Substitutions in a nanobody modelled against an HTH cro/C1-type protein

The target was a bacterial protein containing a cro/C1-type helix-turn-helix domain. The site lay along its N-terminal helix and a neighboring segment nearer the C terminus. All structures and binding outcomes here came from computation, not experiment.

Target: MTKSADFLQQILLLGKEQELTQITLAQRAGITPEALSRAKKGGDMRLSTLNALAHVVGLKLSLVPDAPLREKIDSGRLFE

Starting nanobody: QVQLVESGGGLVQAGGSLRLSCAASGSISSFNTLGWYRQAPGKQRELVAVINRYGAALYADSVEGRSTISSDNAKNTVYLQLSSLKPEDTAVYYCNARRYDYDGGSGIYNYWGQGTQVTVSS

Structure prediction before any mutation:
Amino acid sequence: MTKSADFLQQILLLGKEQELTQITLAQRAGITPEALSRAKKGGDMRLSTLNALAHVVGLKLSLVPDAPLREKIDSGRLFE
Amino acid sequence: QVQLVESGGGLVQAGGSLRLSCAASGSISSFNTLGWYRQAPGKQRELVAVINRYGAALYADSVEGRSTISSDNAKNTVYLQLSSLKPEDTAVYYCNARRYDYDGGSGIYNYWGQGTQVTVSS
């Protein structure tokens, strides 16, 4: 749920370093500036949208479960 | 105050592999992200990879498919495995940790290591 918020600040910083306006960043990621604004305020977003934002600044998203999560998947207790 | 100390750098032949380690003086489970950056001479520091506490990672296009970031909470260590190394991977590699405690969207705590040199010869 809040997993995307950890990365959004990194993506915004890289966009600024690349001299992209946030309007341009949103447009290239296929979302409205308003949707980006809501995400900045802690709104959730789809992983596809996060990946699209990451791609604009030269990053790619990958999901890699850590050891506690893998143990829960292996035991069938995912979400406990 | 958290200290980050990188290790595992060195001289390696093109096509080779290295595993960089970053040991933290405190618990890494409290950070929102842990990451690796690099800076080659005359260039800006760039993000290589970052992992969050839920296991999701972002990789720079230049290292995607050739790098893996991981963490070990029991050892308070984050790793960057680099493979198929190229001369253009030559840089000082820096560990970074961030935690967002009080501002809801601003990094309050942002820690850097001193860096470890990776040199890839052709």
């Amino acid at each position: 749920m809040t997993k995307s918020a950890d990365f959004l600040q990194q993506i915004l910083l890289l966009g600024k370093e690349q001299e992209l306006t946030q309007i341009t960043l949103a447009q290239r990621a296929g979302i409205t500036p308003e949707a980006l604004s809501r995400a900045k305020k802690g709104g959730d977003m789809r992983l596809s949208t996060l990946n699209a934002l990451a791609h604009v600044v030269g990053l790619k998203l990958s999901l890699v479960p850590d050891a506690p999560l893998r143990e829960k998947i292996d035991s069938g207790r995912l979400f406990e | 105050q958290v200290q980050l100390v990188e290790s595992g750098g060195g001289l390696v032949q093109a096509g080779g592999s290295l595993r960089l380690s970053c040991a933290a003086s405190g618990s890494i489970s409290s950070f929102n992200t842990l990451g690796w950056y690099r800076q080659a001479p005359g260039k800006q520091r760039e993000l290589v990879a970052v992992i969050n506490r839920y296991g999701a990672a972002l990789y720079a296009d230049s290292v995607e498919g050739r790098s893996t970031i991981s963490s070990d909470n029991a050892k308070n260590t984050v790793y960057l495995q680099l493979s198929s190394l190229k001369p253009e991977d030559t840089a000082v590699y820096y560990c970074n940790a961030r935690r967002y405690d009080y501002d809801g969207g601003s990094g309050i705590y942002n820690y850097w290591g001193q860096g470890t040199q990776v040199t890839v010869s052709s």

Numbering is sequential along each chain rather than by an antibody scheme. Each step altered the running best, initially the starting nanobody, and substitutions were discarded unless stated otherwise.

1. Asn52Gly removed a CDR2 side chain that rested against target Asp6 and Phe7. The resulting binder was predicted to be about as tight as the running best. In a shifted pose, Gly52 only grazed target Asp6 and Gln10. Binder Asn32 and Tyr37 lost hydrogen bonds while Asn32 and Tyr54 gained backbone ones, perhaps an even trade.

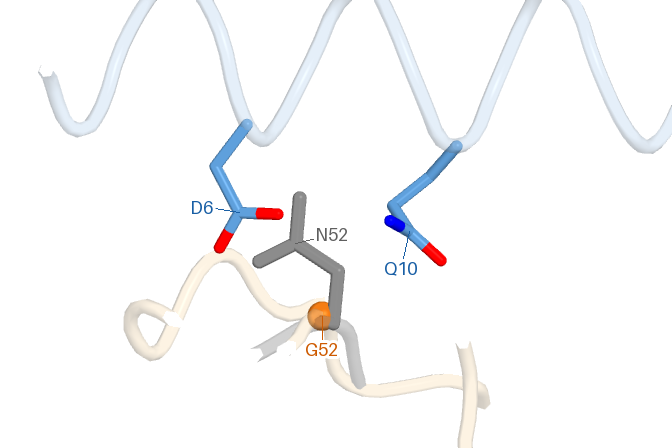
Asn52Gly near target Asp6 and Gln10, with the old side chain in gray, the new in orange and target residues in blue. Here and below, any dashes link polar atoms that lie close in one sampled model; the text counts only contacts that most of the models share.

2. Gly55Asp/Leu58Phe changed two CDR2 residues: Gly55 shared a backbone hydrogen bond with target Val64, and Leu58 lay against target Phe7, Leu59 and Leu61. Our calculations indicated that the pair disfavored complex formation. No reliable pose emerged. The ring may have crowded this hydrophobic patch, or aspartate may have restricted the loop.

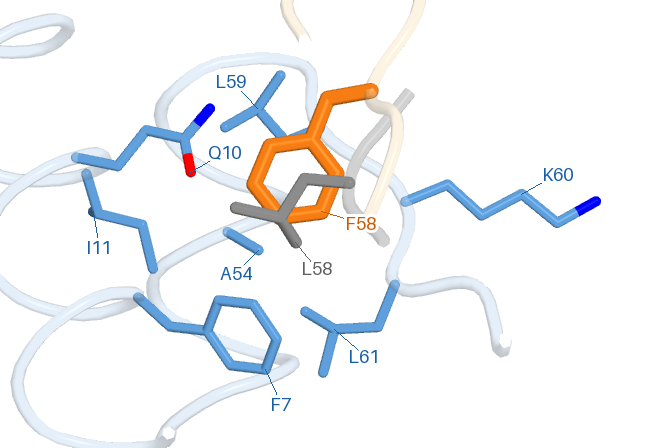
Leu58Phe with target Phe7, Leu59 and Leu61.

3. Leu34Ile/Asn52Gly combined a change at CDR1 Leu34, which had no stable target contact, with removal of the asparagine beside target Asp6 and Phe7. The mutant was expected to bind far more avidly and became the running best. In a new pose, the Gly52 backbone hydrogen-bonded to target Gln10, while Ile34 made no lasting contact. Since Asn52Gly alone had been neutral, Ile34 evidently mattered, perhaps by adjusting the nanobody's internal packing, although it was never tried alone.

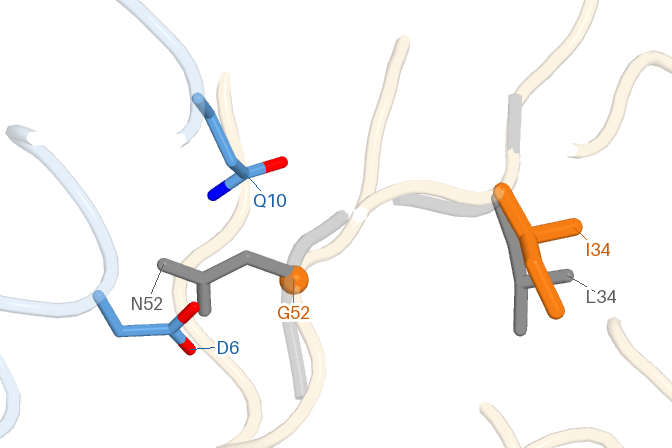
Leu34Ile/Asn52Gly with target Asp6 and Gln10.

4. Phe31Leu shrank a CDR1 residue that did not consistently touch the target. It tended to worsen modelled binding. Leu31 brushed target Leu78 and Phe79, and the pose shifted. Despite new CDR1 contacts, binder Gly52 and Arg53 lost their backbone hydrogen bonds to target Gln10 and Asp6, suggesting that the phenylalanine had supported the interface indirectly.

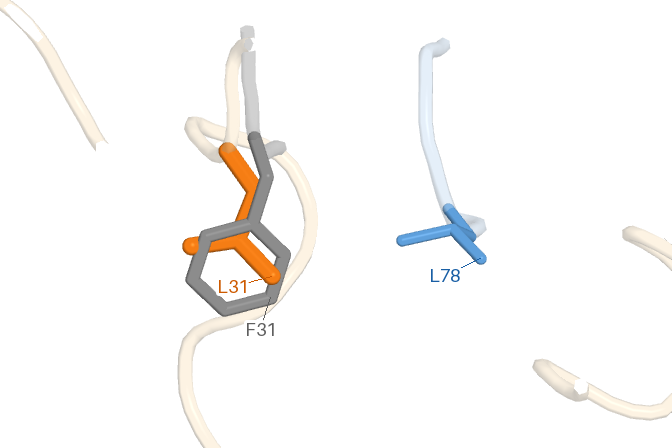
Phe31Leu with target Leu78.

5. Gly52Asp added a charged side chain where the binder's backbone bonded to target Gln10. It made predicted binding much weaker, and the complex could not be modelled with confidence. Aspartate probably lacked room so close to the helix and may have been repelled by target Asp6.

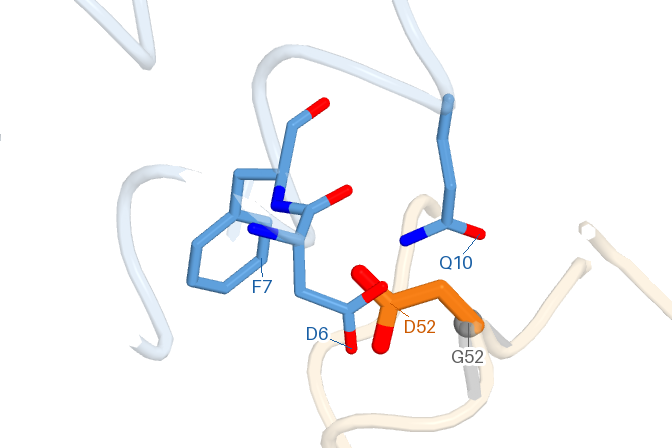
Gly52Asp with target Asp6, Phe7 and Gln10.

6. Tyr54Asp replaced a CDR2 residue that contacted target Met1 and Asp6 and formed a backbone hydrogen bond with the latter. The resulting binder was predicted to be looser than the running best. Asp54 made a salt bridge with target Lys3 in a different pose, which apparently did not repay the loss of the earlier contacts.

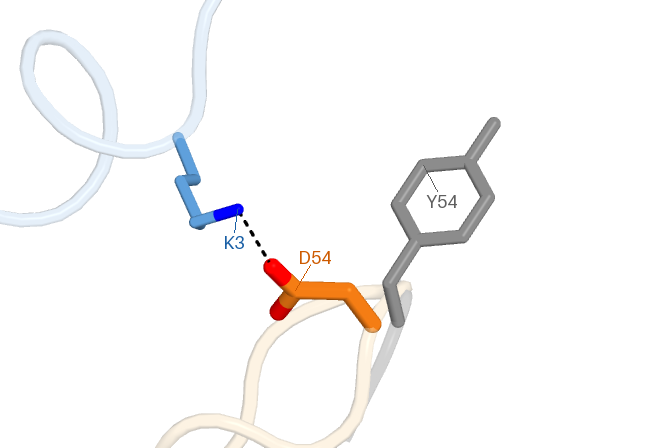
Tyr54Asp with target Lys3.

7. Ile51Thr altered a CDR2 residue that scarcely reached target Gln10. Our calculations indicated that it strongly disfavored complex formation, leaving no dependable pose. So slight a contact could not explain this; isoleucine here usually faces the nanobody core and may have braced the loop.

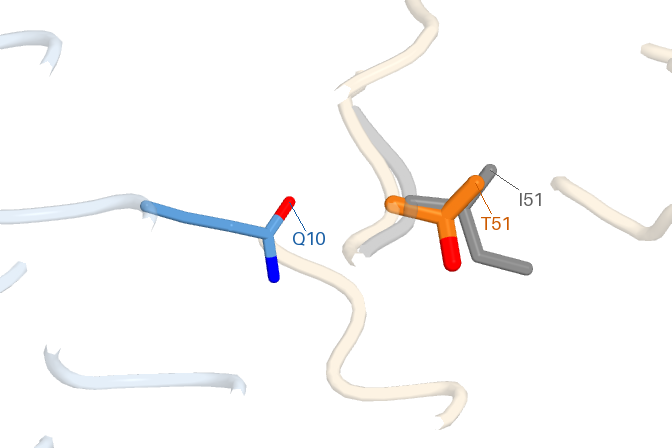
Ile51Thr with target Gln10.

8. Leu58Arg/Ser106Ile replaced the leucine on target Phe7, Leu59 and Leu61 and a CDR3 serine that grazed target Lys16. The mutant was expected to bind far less avidly, and its placement was uncertain. A charge on the hydrophobic patch was the likelier cause, though Ile106 may have contributed.

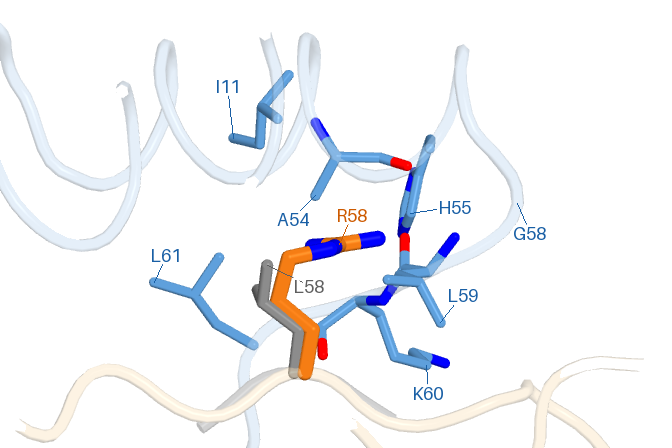
Leu58Arg with target Ile11, Leu59, Lys60 and Leu61.

9. Leu58Val shortened the residue covering target Phe7, Leu59 and Leu61. It markedly worsened modelled binding, and no convincing pose was found. Hydrophobicity alone was thus insufficient: valine, branched next to the backbone, probably could not reach far enough.

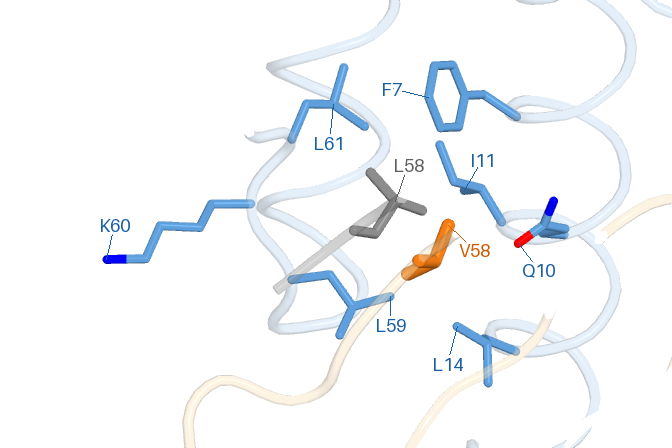
Leu58Val with target Phe7, Ile11, Leu59 and Leu61.

10. Gly55Tyr/Ile108Asp changed a glycine whose backbone bonded to target Asp6 and a CDR3 isoleucine lying on target Leu13, Lys16 and Glu17. The pair made predicted binding much weaker. In another pose, Tyr55 hydrogen-bonded to target Val64 and Asp66, while Asp108 had no persistent contact. Aspartate plausibly suited neither the target's Leu13 nor its acidic Glu17, but the two effects were not separated.

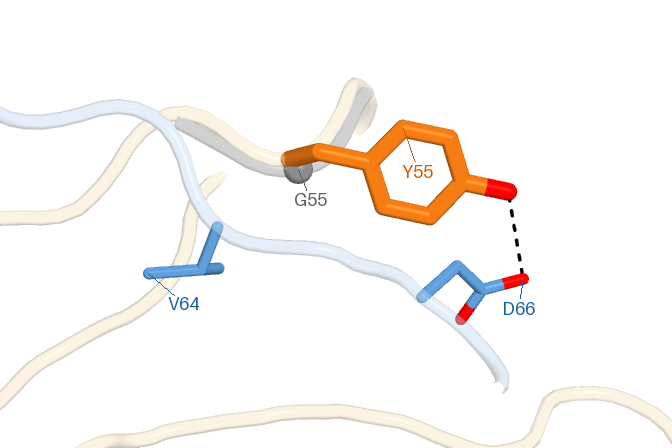
Gly55Tyr with target Val64 and Asp66.

11. Tyr100Arg/Asn110Asp altered two CDR3 residues, the first resting on target Leu13 and the second hydrogen-bonded to target Glu17. The resulting binder was predicted to be looser. It sat differently, with Arg100 against target Ala5 and Asp110 disengaged. Lost aromatic packing, repulsion from Glu17, or both could have been responsible.

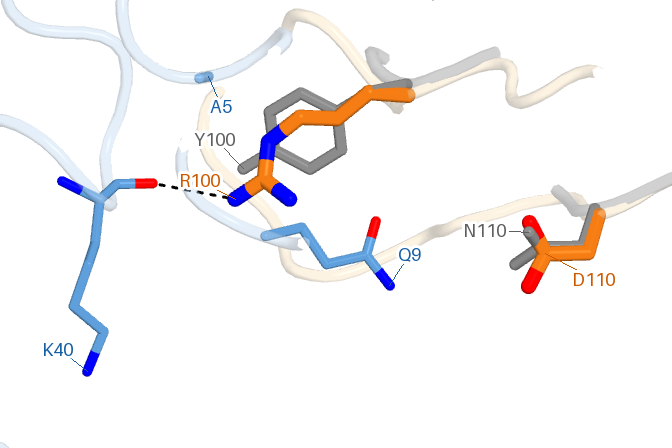
Tyr100Arg/Asn110Asp with target Ala5, Gln9 and Lys40.

12. Asn32Met/Val50Tyr enlarged a CDR1 residue touching target Leu13 and a CDR2 residue at the edge of target Gln10, Leu14 and Leu59. Our calculations indicated that the pair strongly disfavored complex formation. No trustworthy pose resulted, possibly because the added bulk kept the binder off the helix.

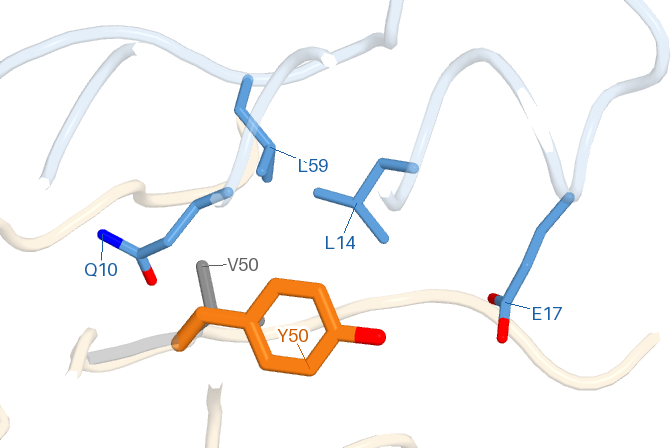
Val50Tyr with target Gln10, Leu14, Glu17 and Leu59.

13. Asn32Ser/Leu58Ile replaced the asparagine on target Leu13 and the leucine on target Phe7, Leu59 and Leu61. The mutant was expected to bind far less avidly. The pose shifted: Ser32 hydrogen-bonded to target Gln9, and Ile58 touched target Gln10 and Leu59 but no longer Phe7 or Leu61. Binder Gly52 and Asn110 also lost their hydrogen bonds. As with valine, early branching may have fitted poorly, though Ser32 could have shared responsibility.

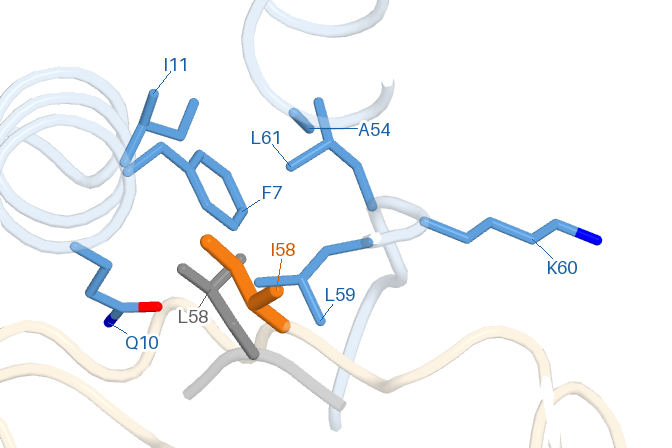
Leu58Ile with target Phe7, Gln10, Leu59 and Leu61.

14. Thr33Asn/Tyr54Thr changed a CDR1 threonine against target Gln10 and the tyrosine contacting target Met1 and Asp6. The pair improved modelled binding and was carried forward. Asn33 now hydrogen-bonded to target Gln10. Thr54 kept the tyrosine's contacts and added a side-chain hydrogen bond to target Asp6 and a backbone one to target Lys3. Together, these neutral polar groups seemingly outweighed the loss of binder Gly55's bond to Asp6.

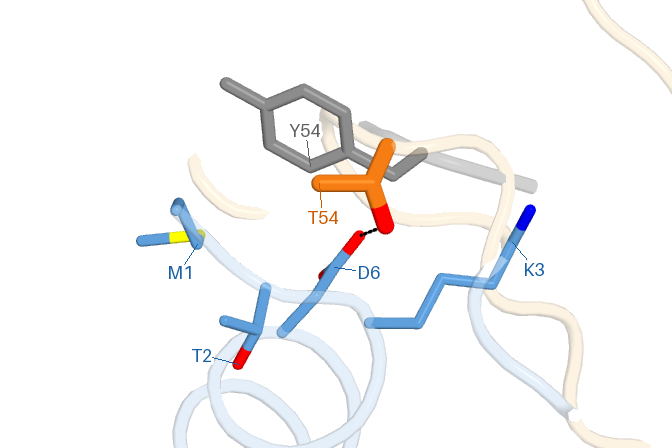
Tyr54Thr with target Met1, Thr2, Lys3 and Asp6.

15. Gly52Thr/Tyr100Phe enlarged the glycine, now in only light contact with target Asp6 and Gln10, and removed the hydroxyl from the tyrosine on target Leu13. The pair made predicted binding much weaker, with no well-defined pose. Because phenylalanine retained the ring, crowding at position 52 seemed the more probable cause.

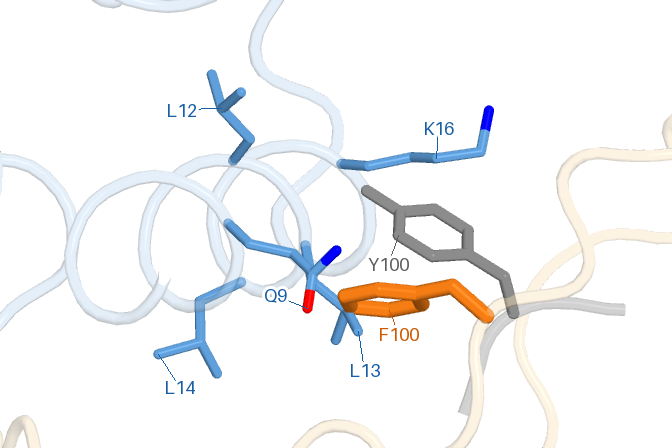
Tyr100Phe with target Gln9, Leu12, Leu13 and Lys16.

16. Gly52Ser/Leu58Tyr added bulk at the glycine near target Asp6 and Gln10 and at the leucine on target Phe7, Leu59 and Leu61. The resulting binder was predicted to be far looser and could not be placed reliably. Either side chain may have obstructed a close fit.

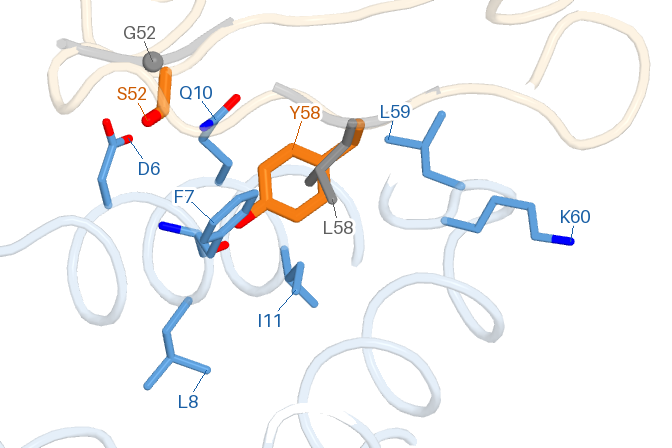
Gly52Ser/Leu58Tyr with target Asp6, Phe7, Gln10 and Leu59.

17. Val50Asn/Leu58Tyr changed the valine that brushed target Gln10 and Leu59, along with the leucine on target Phe7, Leu59 and Leu61. Our calculations indicated that the pair strongly disfavored complex formation, without settling on a pose. Every aromatic tried at position 58 had fared poorly, suggesting a shape mismatch, but each had come with a second substitution.

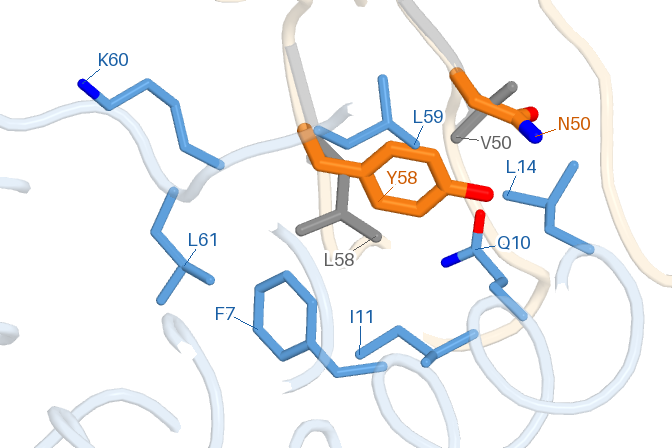
Val50Asn/Leu58Tyr with target Phe7, Gln10, Leu14 and Leu59.

18. Leu58Met placed an unbranched side chain where leucine met target Phe7, Leu59 and Leu61. The mutant was expected to bind more avidly and became the running best. Met58 retained those contacts and also reached target Gln10, Ile11 and Lys60. Its length and flexibility probably let it fill the patch more completely while remaining nonpolar.

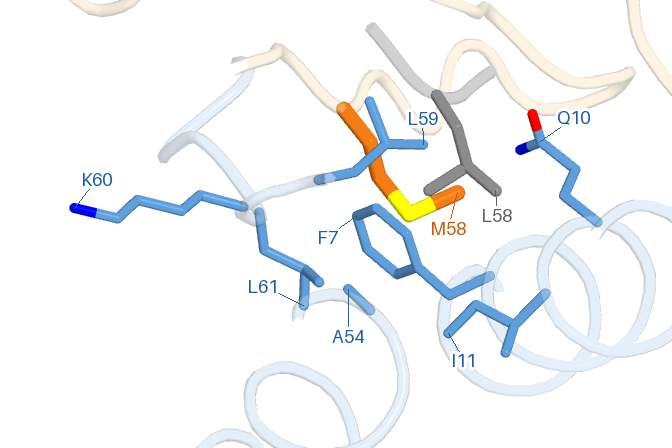
Leu58Met with target Phe7, Gln10, Ile11, Leu59, Lys60 and Leu61.

The best design overall carried Thr33Asn/Leu34Ile/Asn52Gly/Tyr54Thr/Leu58Met. Its interface was modelled confidently, and it was predicted to bind far more tightly than the starting nanobody.

Final nanobody: QVQLVESGGGLVQAGGSLRLSCAASGSISSFNNIGWYRQAPGKQRELVAVIGRTGAAMYADSVEGRSTISSDNAKNTVYLQLSSLKPEDTAVYYCNARRYDYDGGSGIYNYWGQGTQVTVSS

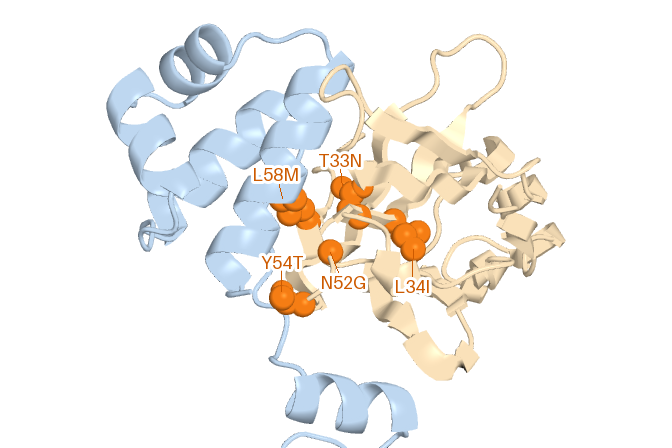
The final complex, with the target in pale blue, the binder in pale orange and side chains differing from the start as orange spheres.

The predictions favored a long, flexible, nonpolar side chain at binder position 58, covering target Phe7, Ile11, Leu59 and Leu61. Along the helix, they favored small, neutral hydrogen-bonding residues, with Asn33 facing target Gln10 and Thr54 facing target Asp6, and glycine at position 52 in combination with Ile34. Binder Tyr100 and Ile108 supplied nonpolar cover for target Leu13, while Arg98 and Asn110 paired with target Glu17. Binder Tyr59 and Asp61, never varied, held target Lys60 through a backbone hydrogen bond and a salt bridge.

The predictions argued against valine at binder position 58, aspartate at 52 or 54, and replacing Phe31 with leucine or Ile51 with threonine, even though those last two residues had little or no target contact. On the weaker evidence of paired substitutions, they also disfavored isoleucine, aromatics or arginine at 58, even small side chains at 52, and acidic residues facing target Glu17.